Designing a minibinder against an HxlR family regulator

The surface covered by the binder consisted of an exposed strand at the target's C-terminus, the largely hydrophobic face of the preceding helix, and a patch at the N-terminus. The target was a DNA-binding HxlR family transcriptional regulator from Methanococcus maripaludis, possibly just one domain of it.

Target sequence: MILKVLSKKNMKEILELLYKHDELYFSQFLQKLGLNHNTISRVLNELIDLEMVSKREDDTGGHKLSKTYYKITEKGKKVIIFYELESVFEDLKPDQKIVYQIVSK

Starting binder, 72 residues: QLYFILRIESEDGVEIFVFAETKKALKFLKKIKKIIKKLNPASKKGEKKKVKKYSRELLDIMAIVFLFEDDQ

Backbone model:
């Protein structure tokens, strides 16, 4: 259920972009994605609510200009691994099989 | 430290995913094993509807186990 929500195209695109760049401010999402302001804002807020993304305010320009920076969290980075797993499992071919093991170190 | 290792084996090689084991993971391990036992035969037989069903079940439980355990 949670992976179904997180795998929506816009959520995946934004989270993967942050994984690639580590940190971005809001206008960089507009520059890099073909999404409108309201869509990007809504998705970032959802990712923050899920603790996959964190934000910080940087008021270096005084009262006139404030930049909000968005960063992928460690939990968000784990979601990236599950995107890869989702692709592998959904395209699992007859010559492929899943094997598991538990190892102590 | 215990690790759960998932291997996707094929003629062309292997993909490996490593997860740190937690107390929660041990609790759900039987369920994970059971789903994999259903998924592999379905894939080998080309049963695409079952592959989609079981792969979604596996991903959902692994997400519960490995995504939500570690940040408290």
């Amino acid at each position: 259920m949670i992976l179904k929500v997180l795998s929506k195209k816009n959520m995946k695109e934004i989270l993967e972009l942050l994984y690639k760049h580590d940190e971005l401010y809001f206008s960089q999402f507009l520059q890099k994605l073909g999404l409108n302001h309201n869509t990007i804002s809504r998705v970032l807020n959802e990712l923050i609510d899920l603790e996959m993304v964190s934000k910080r305010e940087d008021d270096t320009g005084g009262h006139k200009l404030s930049k909000t920076y968005y960063k992928i969290t460690e939990k968000g980075k784990k979601v990236i691994i599950f995107y890869e797993l989702e692709s592998v499992f959904e395209d699992l071919k007859p010559d492929q099989k899943i094997v598991y093991q538990i190892v102590s170190k | 430290q215990l690790y759960f290792i998932l291997r996707i084996e094929s003629e062309d090689g292997v993909e490996i995913f490593v997860f740190a084991e937690t107390k929660k993971a041990l609790k759900f391990l039987k369920k994970i094993k059971k789903i994999i036992k259903k998924l592999n035969p379905a894939s080998k037989k080309g049963e695409k509807k079952k592959v989609k069903k079981y792969s979604r079940e596996l991903l959902d439980i692994m997400a519960i186990v490995f995504l939500f355990e570690d940040d408290q």

The binder's first strand paired with target residues Lys97 to Lys105 through backbone hydrogen bonds. Its first helix lay against target Leu92, Ile98 and Tyr100, while its second strand and second helix covered target Phe82, Leu85 and Phe89.

All structures and effects on binding came from a prediction model, not from measurement. Each candidate was built on and compared with the parent sequence, the best design so far. Mutations came in threes, so individual contributions could only be inferred.

Candidate 1 combined Leu2Gln, Lys44Met and Leu58Gln and was predicted to destabilize the complex severely. The binder could not be placed reliably. Its two leucines had rested against target Ser104 and Phe89, and polar glutamine may have replaced that packing poorly.

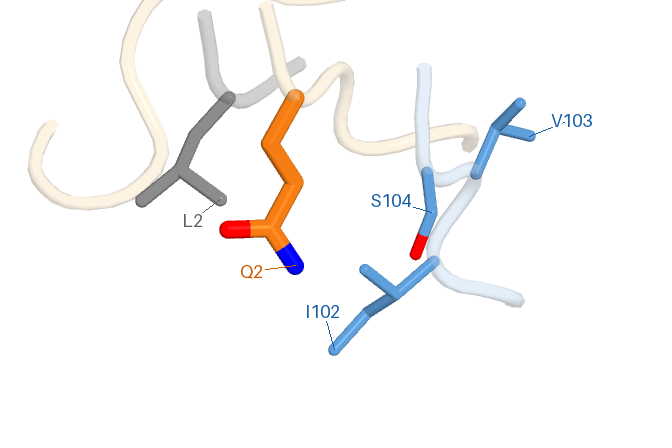
Leu2Gln beside target Ile102, Val103 and Ser104, with the old side chain gray, the new one orange and target residues blue. Only one of the repeated predictions is pictured each time, with dashes for its possible hydrogen bonds; the description keeps to bonds found in a majority of the models.

Glu9Ile, Lys33Asp and Leu67Ile, in candidate 2, left predicted stability about the same and were not kept. Binder Ile9 preserved the backbone pairing with target Lys97, Asp33 hydrogen-bonded to target Tyr100, and Ile67 added target Lys75 to leucine's contacts.

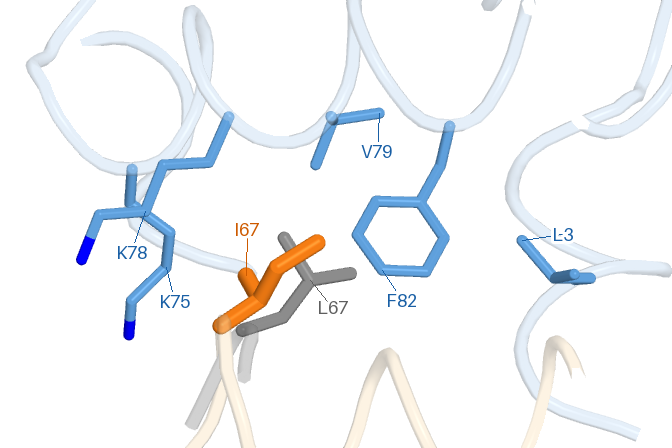
Leu67Ile beside target Lys75, Lys78, Val79 and Phe82.

For candidate 3, Glu9Trp, Asn40Phe and Leu67Ile, the prediction was strong destabilization. No dependable binding arrangement emerged. Binder Asn40, in the first helix, had hydrogen-bonded to the backbone of target Ile98, which a phenylalanine side chain cannot do.

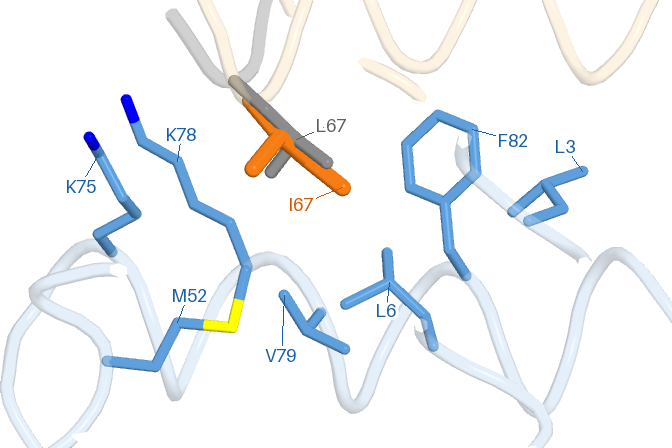
Leu67Ile with target Leu3, Leu6, Met52, Val79 and Phe82.

Candidate 4 carried Glu15Arg, Pro41Lys and Leu67Ile, was predicted to stabilize the complex, and became the parent sequence. Binder Arg15 brought a positive charge near target Glu84, though contact was marginal. Binder Lys41 made no lasting contact, but removing proline may have steadied the first helix, where Leu39 now reached target Phe89. Binder Ile67 retained leucine's partners.

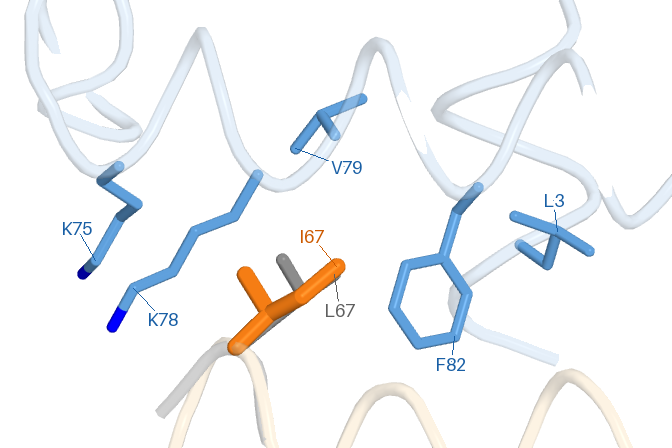
Leu67Ile near target Lys78, Val79 and Phe82.

Candidate 5 introduced Glu11Ala, Phe17Asn and Leu39His and was predicted to destabilize the complex. Binder Asn17 lost the ring's packing against target Glu84 and Leu85, and the binder's neighboring Phe19 also disengaged. This apparently outweighed removing a like charge near target Asp95 and gaining a hydrogen bond from histidine to the backbone of target Phe89.

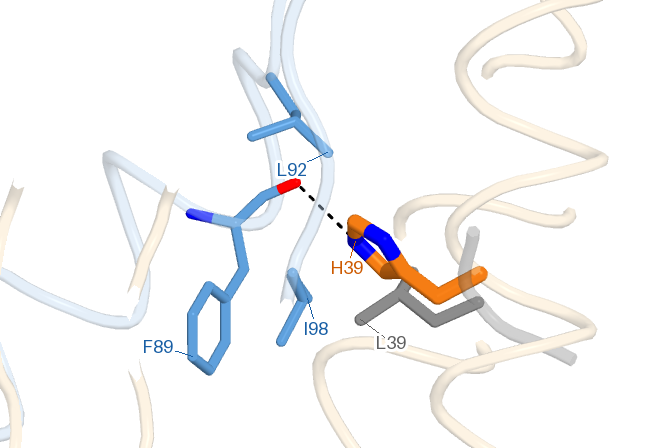
Leu39His beside target Phe89, Leu92 and Ile98.

Phe19Met, Asn40Trp and Lys44Val, in candidate 6, were predicted to destabilize the complex greatly. Binder Met19 no longer reached target Ile81, and Trp40 lost both packing and hydrogen bonding with target Ile98. As in candidate 3, an aromatic ring may have suited this backbone-facing position poorly.

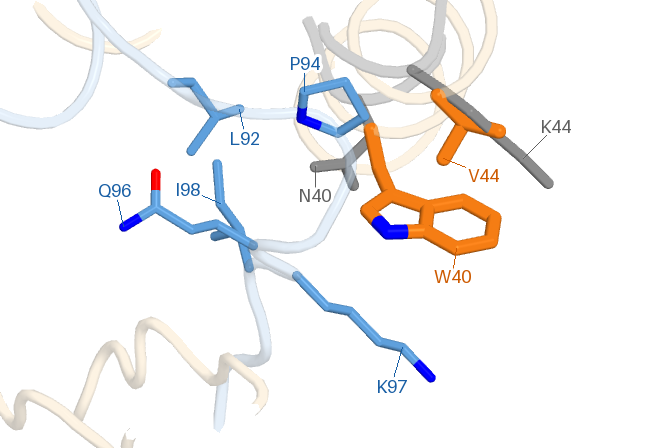
Asn40Trp and Lys44Val near target Pro94, Lys97 and Ile98.

With Leu6Ala, Phe17Tyr and Leu59Tyr, candidate 7 showed a large predicted destabilization. Its placement was too uncertain to interpret. Both binder leucines had touched target Phe89, so shrinking one and enlarging the other plausibly disrupted a closely fitted hydrophobic cluster.

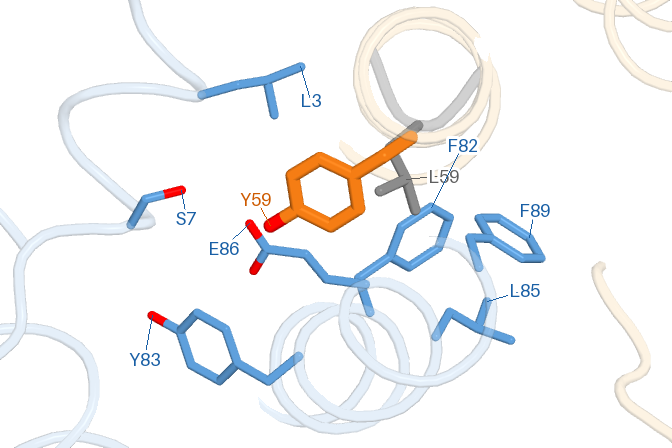
Leu59Tyr among target Leu3, Phe82, Leu85, Glu86 and Phe89.

Candidate 8, Phe17Leu, Lys33Glu and Phe66Tyr, was predicted to destabilize the complex. Binder Glu33 and Tyr66 gained hydrogen bonds to target Tyr100 and Lys78, respectively. However, binder Leu17 traded target Glu84 for Val88, and binder Phe19 lost target Ile81 and Phe82, suggesting a less well seated second strand.

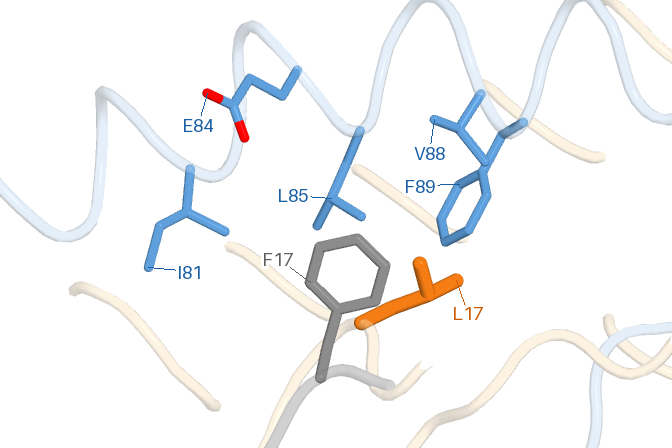
Phe17Leu beside target Glu84, Leu85 and Val88.

Glu21Leu, Ser43Gly and Ser55Ala were predicted to stabilize the complex, making candidate 9 the parent sequence. In a binder loop, Leu21 met target Ile102, where glutamate had found no steady partner. Binder Ala55 kept serine's contacts with target Phe89 and Glu90 while being better suited to a helix. These changes may have outweighed the loss of binder Ser43's hydrogen bonds to the target backbone.

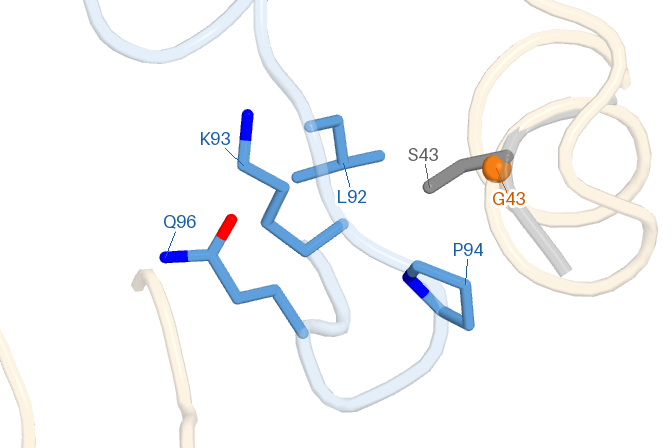
Ser43Gly beside target Leu92, Lys93 and Pro94.

Candidate 10 brought Lys33Ser, Gly43Ala and Ile67Leu, with essentially no predicted change, and the parent sequence stayed. Binder Ser33 still touched target Tyr100, Ala43 settled against target Leu92, and Leu67 gave up only target Lys75.

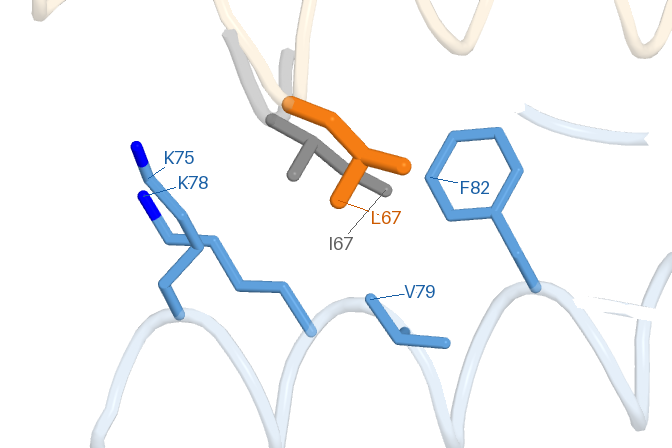
Ile67Leu beside target Lys75, Lys78, Val79 and Phe82.

In candidate 11, Tyr3Phe, Phe4His and Ile8Glu were predicted to destabilize the complex. The binder shifted, losing backbone pairing with target Gln101 and Lys105, and its residues 3 and 4 moved onto the target helix at Ile81. Charged glutamate was probably a poor substitute for the isoleucine that had touched target Val88 and Ile98.

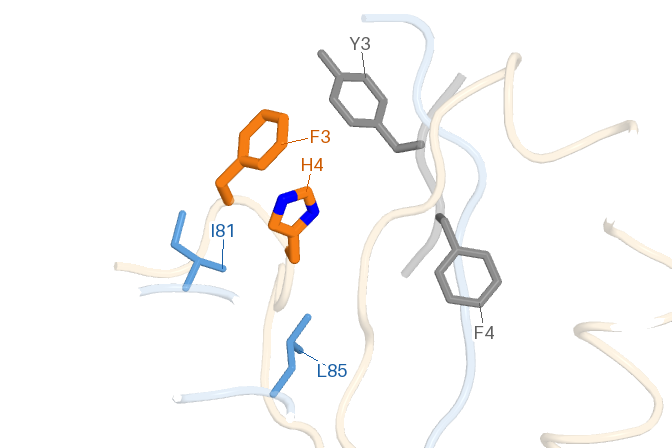
Tyr3Phe and Phe4His near target Ile81 and Leu85, with the old binder superimposed on the new pose.

Destabilization was predicted for Gln1Glu, Phe17Leu and Asp71Lys, in candidate 12. Binder Glu1 kept its backbone pairing, but Leu17 held target Leu85 alone, losing target Ile81 and Glu84. Reversing the charge at binder position 71 also removed a salt bridge to target Lys75.

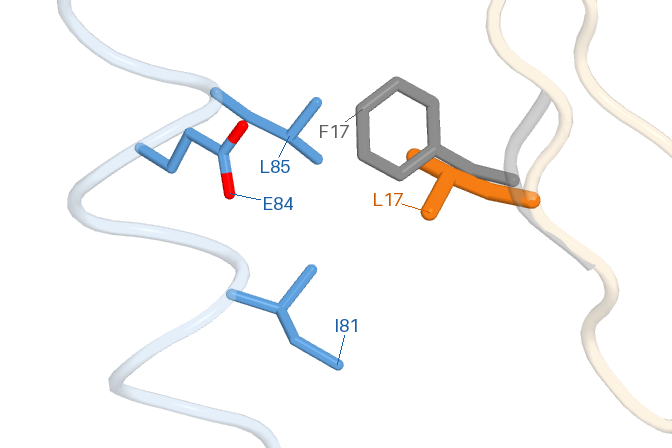
Phe17Leu beside target Ile81, Glu84 and Leu85.

Candidate 13 combined Leu39Ile, Arg56Val and Ile67Val and was predicted to destabilize the complex. Binder Ile39 lost target Phe89 and Leu92, perhaps because isoleucine branches closer to the backbone. Binder Val56 could not maintain arginine's salt bridge to target Glu90, and Val67 lost target Lys75 and Val79.

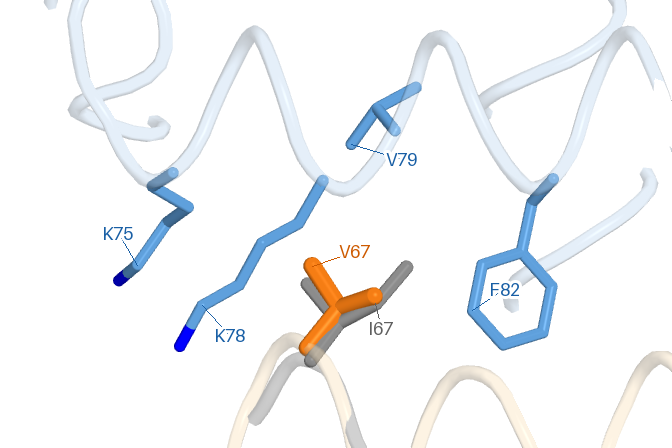
Ile67Val beside target Lys75, Lys78, Val79 and Phe82.

Ile5Trp, Asp60Glu and Ile67Gly, in candidate 14, were predicted to stabilize the complex and were carried forward. Binder Trp5 preserved strand pairing and lay over target Gln101 and Val103, possibly covering them more fully. Binder Glu60 touched target Leu3 instead of Met1. Glycine surrendered nearly all of isoleucine's packing, so the contacts did not readily explain the gain.

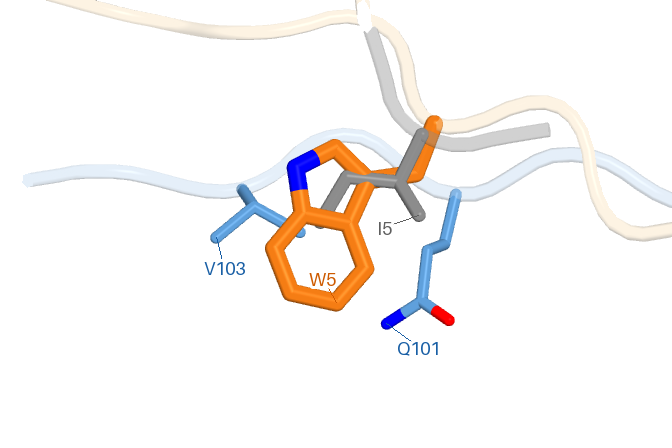
Ile5Trp beside target Gln101 and Val103.

For candidate 15, Glu9Ser, Glu60Phe and Gly67Ile, the prediction was a less stable complex. Binder Ser9 kept its backbone pairing but lost the salt bridge to target Lys97 and packing against target Lys97 and Val99. That packing may have mattered, since isoleucine had retained the Val99 contact in candidate 2. Binder Phe60 only grazed the target, and restored packing at position 67 did not compensate.

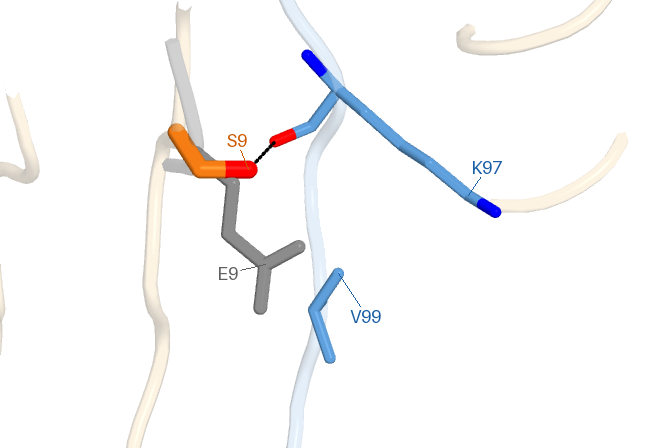
Glu9Ser beside target Lys97 and Val99.

Candidate 16, with Ile8Phe, Leu21Asn and Gly67Met, was predicted to destabilize the complex. Binder Phe8 exchanged target Ile98 for Leu92 and Gln96, while binder Asn21 lost target Ile102. New methionine contacts with target Val79 and Phe82 apparently did not make up the difference.

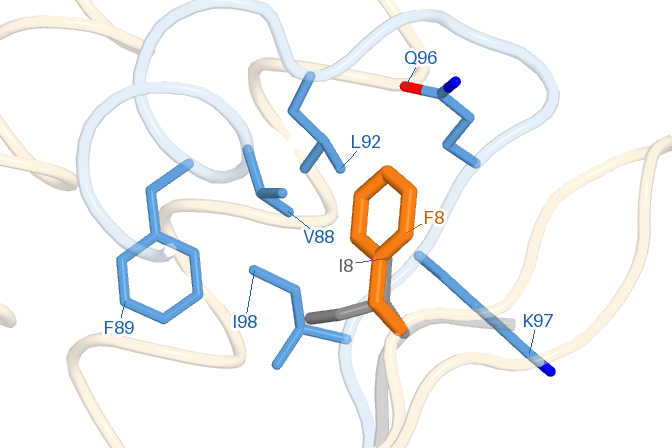
Ile8Phe among target Val88, Leu92, Gln96 and Ile98.

The best design overall was candidate 14, predicted to form a far more stable complex than the starting binder. It carried Ile5Trp, Glu15Arg, Glu21Leu, Pro41Lys, Ser43Gly, Ser55Ala, Asp60Glu and Leu67Gly.

Final sequence: QLYFWLRIESEDGVRIFVFALTKKALKFLKKIKKIIKKLNKAGKKGEKKKVKKYARELLEIMAIVFGFEDDQ

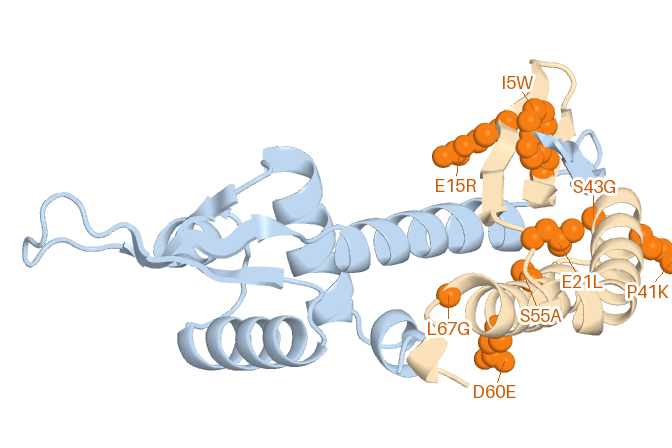
The final complex, with the target pale blue, the binder pale orange and side chains that differ from the start as orange spheres.

The predictions favored a binder strand paired along target Lys97 to Lys105, supported by hydrophobic side chains. These included binder Leu6, Ile8, Leu39 and Leu58 around the target patch of Val88, Phe89, Leu92 and Ile98, binder Leu21 against target Ile102, and binder Phe17, Phe19 and Leu59 along the target helix. Tryptophan fitted at binder position 5, and asparagine at 40 supplied a hydrogen bond to the target backbone. Complementary charges lined the final interface, with binder Glu9 meeting target Lys97, binder Arg15 meeting target Glu84, and binder Arg56 meeting target Glu86 and Glu90.

Binder positions 33 and 67 tolerated several side chains. With the caution that no mutation was tested alone, the predictions argued against replacing binder Phe17 or Leu39, placing an aromatic ring at position 40, or putting polar residues in the hydrophobic contacts, even when new hydrogen bonds formed elsewhere.